The binder covers a patch of strands and loops on a DUF2147 domain-containing protein from Hyphomicrobiales, where aromatic and methionine side chains lie among charged and polar ones. Nothing here rests on a binding measurement: the structures and outcomes are all computed.

Target sequence: MFAVAITSFATLAASQFEGAWKVQDTSGKPFQITLSADGSAKADRAGEGMTGTWKEEAGAAVIKWDTGWTTKITKEGDKYNKTAYDKGKPLDGPPSNSSEAEKVG

Starting minibinder, 93 residues: SLEEIFARYSNEDLAEAAEDVLDRPPSEFPSYERGRKALAPHLRPLIRRLRAGKARLSEEEVLRKVPPADRRDARFLLETIAERAKERVRERQ

Co-folded model of the target and the binder:
């Protein structure tokens, strides 16, 4: 009884999005996003970093950066896509930028 | 070097590439936006002069107009412009 309540919280399944992702920003050069099991998110582009939090919502990873930006990673067919949204942009509208997303770890 | 790369392309190709890069959607990385903000006041007038054949794109001359603290970020944008110029030439072929 007690063990059932504990196992229902966090340890049952890793998200398909947990891990490291190779994506691009507007420059067209790749950078990495790391989504951790504890809900933390990090990005690193040539030593410039961002931090934030993430969760899986409606089949997508939704990442809230400390800058106010939001990034989504979604599965589209047999590929993944990254969309990024400036502060205040609706998440169901056109993104500020986008790229393919490739899981690398 | 960027000077060698810029020398390979016509003023028209460089002007179009610079305009394309300056008009891109925003990046989530502050350093990219700092580079764009640092260069735009100098590049937008230069684009007009490039098209008129009255100037050339020089990395040294453009960066000299940028505060030292912003030059690394500005140089990254110039590299992006060079890559865009190459891409535009390839698209014509």
């Amino acid at each position: 009884m007690f063990a059932v309540a504990i196992t229902s919280f966090a340890t049952l399944a890793a998200s398909q999005f947990e891990g490291a992702w190779k994506v691009q920003d507007t420059s067209g050069k790749p950078f990495q996003i790391t989504l951790s099991a504890d809900g933390s998110a990090k990005a690193d582009r040539a030593g410039e970093g961002m931090t934030g939090t993430w969760k899986e919502e409606a089949g997508a990873a939704v990442i809230k950066w400390d800058t106010g930006w939001t990034t989504k990673i979604t599965k589209e067919g047999d590929k993944y896509n990254k969309t990024a949204y400036d502060k205040g942009k609706p998440l169901d509208g056109p993104p500020s930028n986008s790229s393919e997303a490739e899981k690398v770890g | 070097s960027l000077e060698e790369i810029f020398a390979r392309y016509s003023n028209e190709d460089l002007a179009e590439a610079a305009e394309d890069v300056l008009d891109r959607p925003p990046s989530e990385f502050p350093s990219y936006e700092r580079g764009r903000k640092a260069l735009a006041p100098h590049l937008r007038p230069l684009i007009r002069r490039l098209r008129a054949g009255k100037a050339r794109l020089s990395e040294e001359e453009v960066l000299r107009k940028v505060p030292p603290a912003d030059r690394r970020d500005a140089r990254f944008l110039l590299e992006t412009i060079a890559e865009r110029a190459k891409e535009r030439v390839r698209e014509r072929q």

The binder meets this patch with a loop running from Arg24 to Phe29, assisted by helices 3 and 5. Each step makes substitutions in the binder and is compared with the working design, the best one so far.

Step 1 combines P26A, R36H and E83D. Pro26 rests on target Trp69 and makes backbone hydrogen bonds to Thr26 and Asn97, Arg36 grazes Thr26, and Glu83 forms a salt bridge with target Lys29. Predicted affinity falls sharply, and no reliable pose emerges. Losing the proline could loosen the loop, but the three effects cannot be separated.

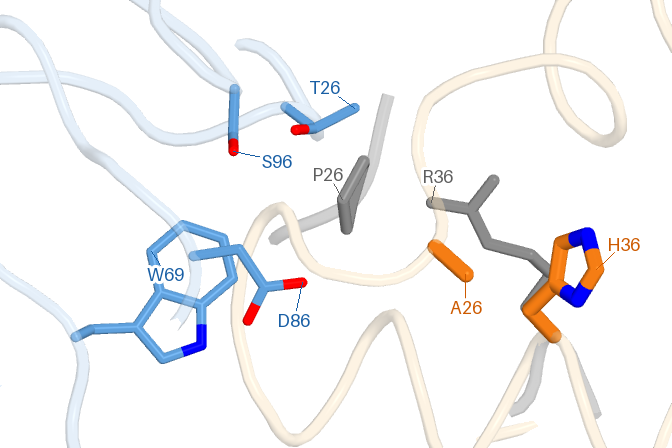
P26A and R36H overlaid on the earlier pose, with old side chains gray, new ones orange, and target Thr26, Trp69, Asp86 and Ser96 blue. Only one of the repeated predictions is pictured each time, with dashes for its possible hydrogen bonds; the description keeps to bonds found in a majority of the models.

Step 2 is R64A, at a helix 4 position with no steady target contact. It is predicted to be advantageous and enters the working design. Ala64 makes no contact either, so the interface offers no explanation, though alanine does generally suit helices.

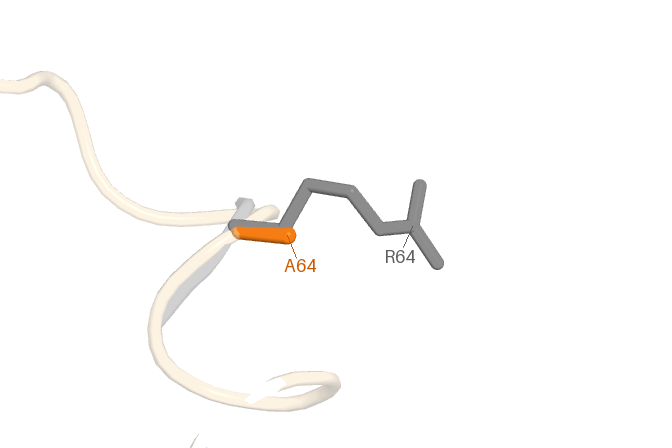
R64A, with no target residue close enough to draw.

Step 3 pairs F29L with S31L. Phe29 lies against target Asp25, Phe31, Arg45, Glu48 and Met50, while Ser31 hydrogen-bonds to Arg45 and Glu48. The variant is expected to be a weaker binder and is set aside. Leu29 no longer reaches Glu48 or Met50, and Leu31 merely leans on Glu48. Several loop hydrogen bonds also disappear, although binder Arg24 gains one to target Ser27. Poorer filling and lost polar contacts probably both matter.

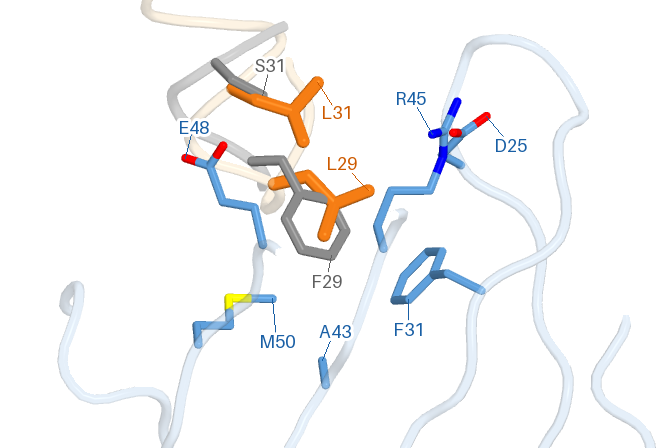
F29L and S31L beside target Asp25, Phe31, Ala43, Arg45, Glu48 and Met50.

Step 4 brings Y32W and H42F, both in helix 3. Tyr32 sits against target Thr26 and Ser27, whereas His42 has no lasting contact. The pair comes out ahead in the prediction, and both are kept. Trp32 touches the same residues and Phe42 stays off the interface. The larger ring may cover the target loop better, or Phe42 may help the binder's own fold.

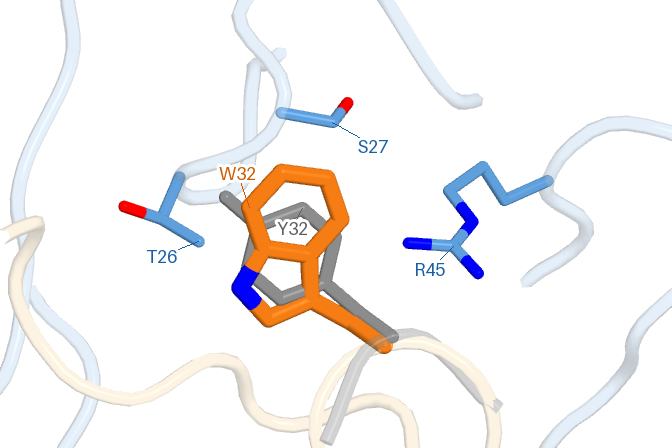
Y32W near target Thr26, Ser27 and Arg45.

Step 5 tries R36K, D70L and E83D. Of the old residues, only Glu83 holds a steady contact, its salt bridge to target Lys29. The combination is predicted to be severely damaging and gives no dependable pose. A shorter acid might reach the lysine less well, but this step alone cannot identify the cause.

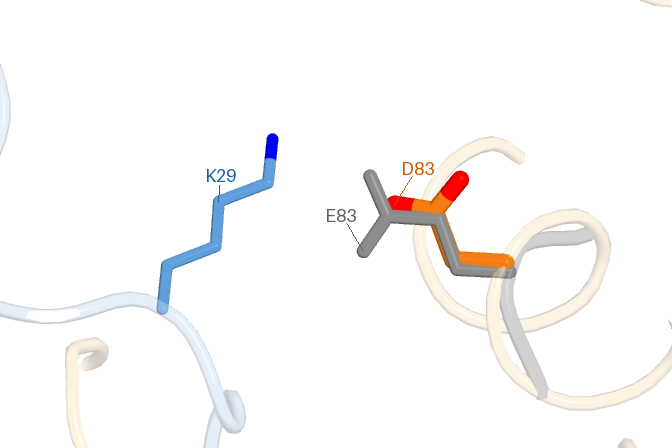
E83D overlaid on the earlier pose, beside target Lys29.

Step 6 takes D70L alone, replacing a helix 5 aspartate that has no steady hold on the target. Predicted affinity is far lower, again without a credible pose, so this substitution could account for step 5 by itself. Contacts do not explain it. Perhaps the aspartate stabilizes the binder's helix.

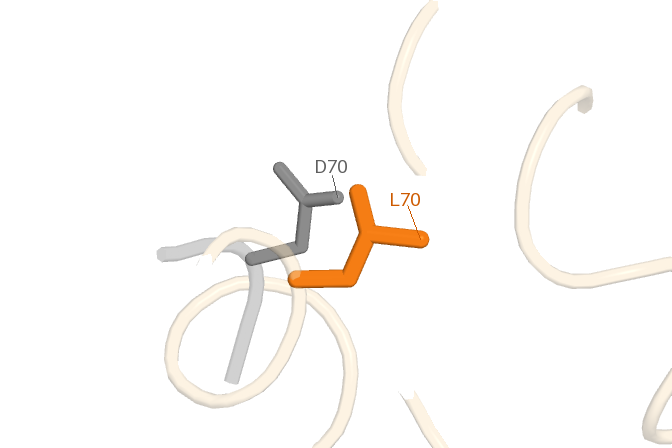
D70L overlaid on the earlier pose, with no target residue in drawing range.

Step 7 combines D23S, R36K and E83D. Asp23 and Arg36 have no stable target partners, and Glu83 still pairs with target Lys29. Predicted affinity rises, and all three join the working design. Ser23 and Lys36 make no steady contacts, and Asp83 only brushes Lys29, so that salt bridge appears dispensable. Elsewhere, binder Ser27 now packs against target Asp25, Phe29 against Ala43, and Pro30 against Thr67. The loop may be settling more closely, though no single substitution can take the credit.

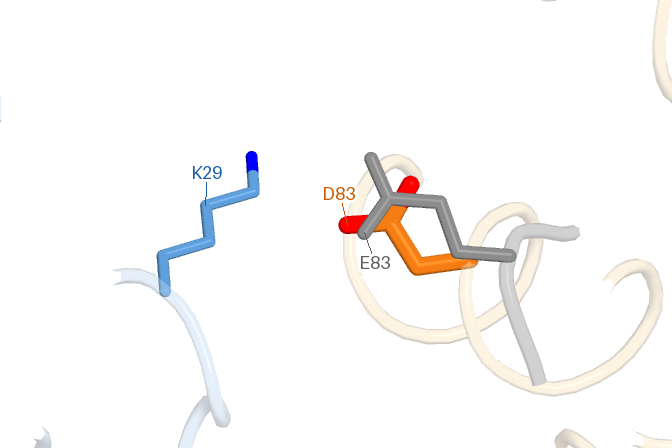
E83D beside target Lys29.

Step 8 makes R24Q, F29W and R34K. Arg24 hydrogen-bonds to the backbone of target Thr26 and Ser27, Phe29 occupies its site by Phe31 and Met50, and Arg34 just skims Glu48. This variant comes out far behind in the prediction. Gln24 touches the target loop without those hydrogen bonds, and Lys34 has no steady contact. Trp29 adds Asp44 and Gly49 but leaves Asp25, as does binder Ser27. The bulkier ring may displace the binder loop, compounding the loss of the arginine.

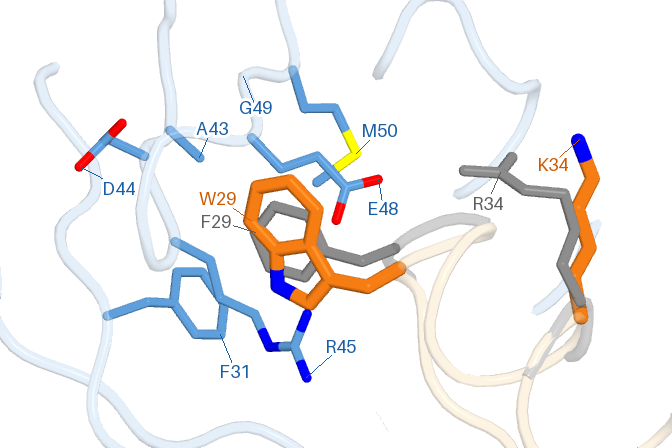
F29W and R34K with target Phe31, Ala43, Asp44, Arg45, Glu48, Gly49 and Met50.

Step 9 introduces P25H and F29K. Pro25 lies against target Ser96 and makes a backbone hydrogen bond to Thr26, while Phe29 spans the site from Asp25 to Met50. Predicted affinity drops steeply, with no trustworthy pose. Lysine would put a positive charge near target Arg45 and Phe31, and histidine would remove proline's backbone restraint. Either could be costly.

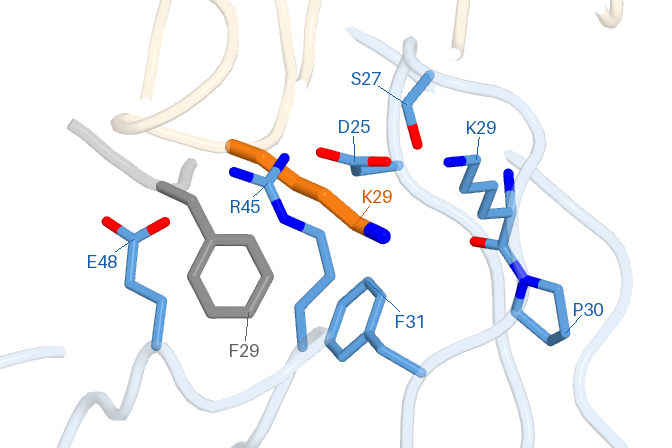
F29K overlaid on the earlier pose, among target Asp25, Ser27, Lys29, Pro30, Phe31, Arg45 and Glu48.

Step 10 pairs F29Y with S31A, altering the ring that contacts target Phe31 and Met50 and the serine that bonds to Arg45 and Glu48. The result is expected to be a much weaker binder. Tyr29 hydrogen-bonds to Arg45 and still meets Asp25, but loses Phe31, Ala43, Glu48 and Met50. Ala31 hardly reaches Glu48, which now pairs with binder Arg34 but also lies near the like-charged Asp73. The new polar contacts seem a poor exchange for the ring's packing and the serine's bonds.

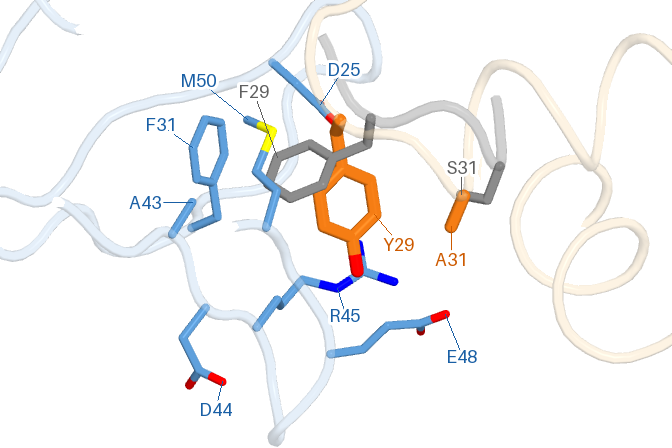
F29Y and S31A near target Asp25, Phe31, Ala43, Asp44, Arg45, Glu48 and Met50.

Step 11 consists of E28I, R34Q and F76N. Glu28, though close to the like-charged target Asp25, forms a salt bridge with Lys82, hydrogen-bonds to Asn97 and lies along Phe31, Met50 and Trp69. Arg34 grazes Glu48, and Phe76 covers target Ser27, Lys29 and Arg45. The set is predicted to be highly damaging, and no convincing pose is found. Isoleucine cannot replace glutamate's polar bonds, and asparagine offers much less packing surface than phenylalanine, so both are plausible causes.

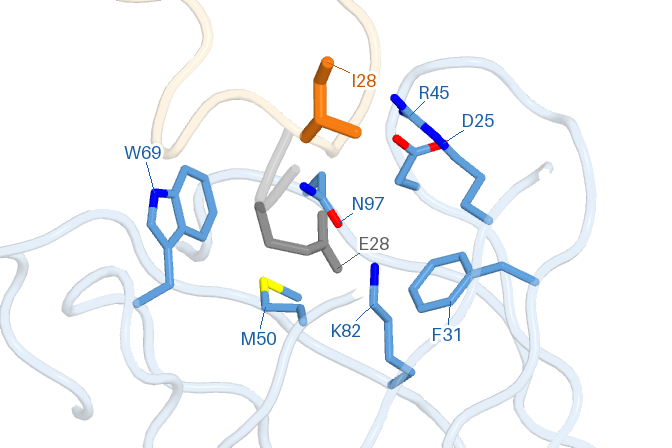
E28I overlaid on the earlier pose, with target Asp25, Phe31, Arg45, Met50, Trp69, Lys82 and Asn97.

Step 12 applies S31A, F76L and E79R. Ser31 bonds to target Arg45 and Glu48, Phe76 rests on Ser27, Lys29 and Arg45, and Glu79 forms a salt bridge with Lys29. Predicted affinity is much lower. Ala31 retains only the backbone bond to Glu48, Leu76 scarcely meets Arg45, and Arg79 has no steady partner. Binder Trp32 gains a hydrogen bond to target Thr26, but the combined loss of packing and charge pairing probably outweighs it.

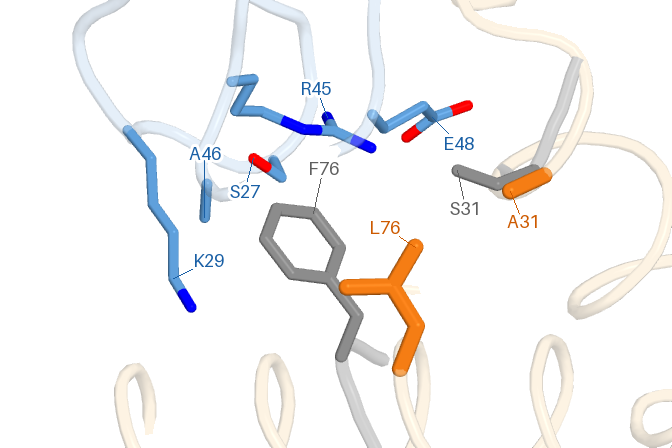
S31A and F76L near target Ser27, Lys29, Arg45, Ala46 and Glu48.

Step 13 makes E28G and F76M, replacing the glutamate that reaches target Lys82 and Asn97 and the ring that covers Ser27, Lys29 and Arg45. The pair comes out far behind in the prediction, with an uncertain pose. Glycine removes a side chain and adds flexibility, while methionine lacks a flat ring, so both contact areas may suffer.

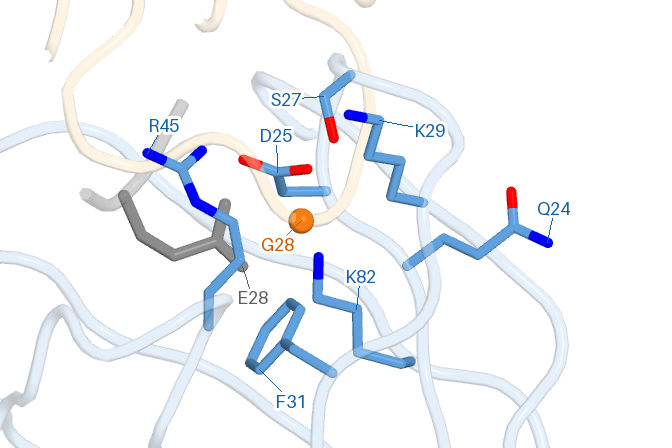
E28G overlaid on the earlier pose, near target Gln24, Asp25, Ser27, Lys29, Phe31, Arg45 and Lys82.

Step 14 combines P26V, F29Y and P30R. Pro26 touches target Trp69 and Asn97, Phe29 sits by Phe31 and Met50, and Pro30 meets Thr67. Predicted affinity falls a long way, and the binder has no reliable placement. Removing both prolines could relax the loop's shape, on top of any cost from the tyrosine hydroxyl.

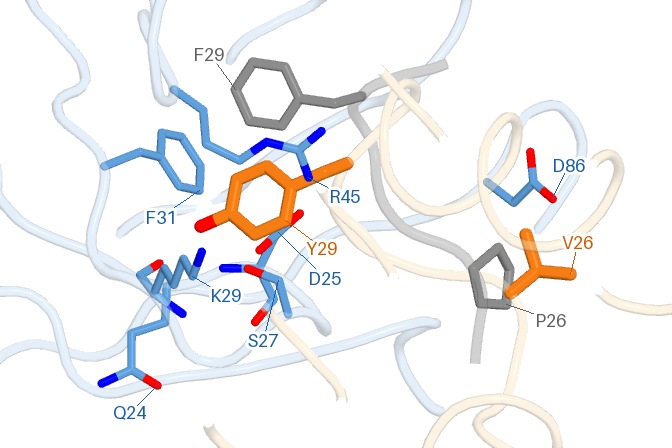
F29Y and P26V overlaid on the earlier pose, with target Gln24, Asp25, Ser27, Lys29, Phe31, Arg45 and Asp86.

Step 15 joins F29Y to R72D. Phe29 has its usual contacts, and Arg72 hydrogen-bonds to the backbone of target Ala46. This is expected to be a far weaker binder, and no pose is well supported. Tyrosine again accompanies a loss, but an aspartate is also unlikely to replace the arginine's bond, so the blame remains open.

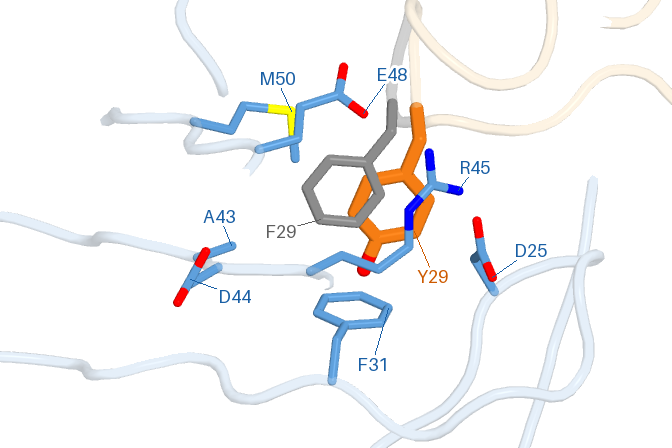
F29Y overlaid on the earlier pose, among target Asp25, Phe31, Ala43, Asp44, Arg45, Glu48 and Met50.

Step 16 is P25V alone, at the proline that meets target Ser96 and bonds through its backbone to Thr26. It is predicted to be very damaging, leaving no dependable pose. Valine is similar in size and also nonpolar, so the likely loss is the ring's restraint on the backbone, which would fit the histidine variant too.

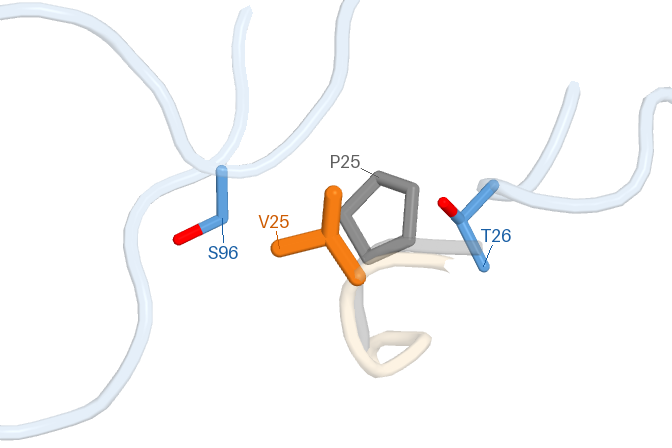
P25V beside target Thr26 and Ser96.

The best design overall comes from step 7 and carries D23S, Y32W, R36K, H42F, R64A and E83D. It comes out far ahead of the start in the prediction, with a confidently modelled interface.

Final sequence: SLEEIFARYSNEDLAEAAEDVLSRPPSEFPSWERGKKALAPFLRPLIRRLRAGKARLSEEEVLAKVPPADRRDARFLLETIADRAKERVRERQ

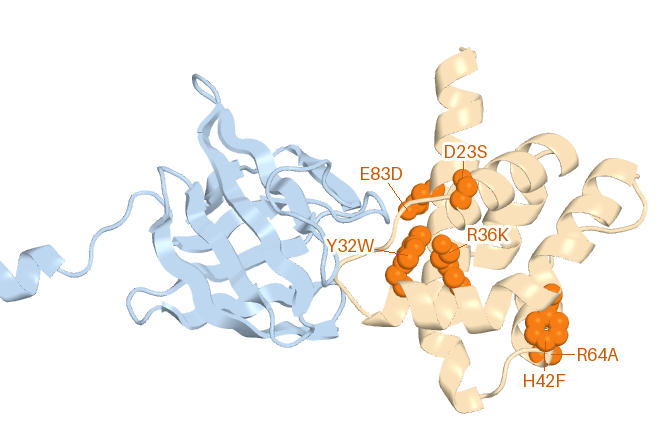
The final complex, with the target pale blue, the binder pale orange, and side chains that differ from the start as orange spheres.

For this target, the predictions favor a firmly shaped binder loop with proline at 25, and probably at 26 and 30. Position 28 suits a long acid that can cross target Met50 and Trp69 to reach Lys82 and Asn97. Position 29 suits phenylalanine, set against target Phe31, Arg45 and Met50, and position 31 a small hydroxyl for Arg45 and Glu48. Around these, the favored binder has aromatic rings at 32 and 76 over the target's Thr26 to Lys29 loop, arginines at 24 and 72 for backbone hydrogen bonds, and Glu79 opposite target Lys29.

Most of these preferences are inferred from combined substitutions, and only P25V and D70L are predicted to be damaging on their own. The predictions argue against loosening the loop, changing the size or polarity of Phe29, or stripping the polar groups from Glu28 and Ser31. The gains they favor lie mostly outside the main contacts, although Asp70 shows that a residue can matter greatly without any steady contact with the target.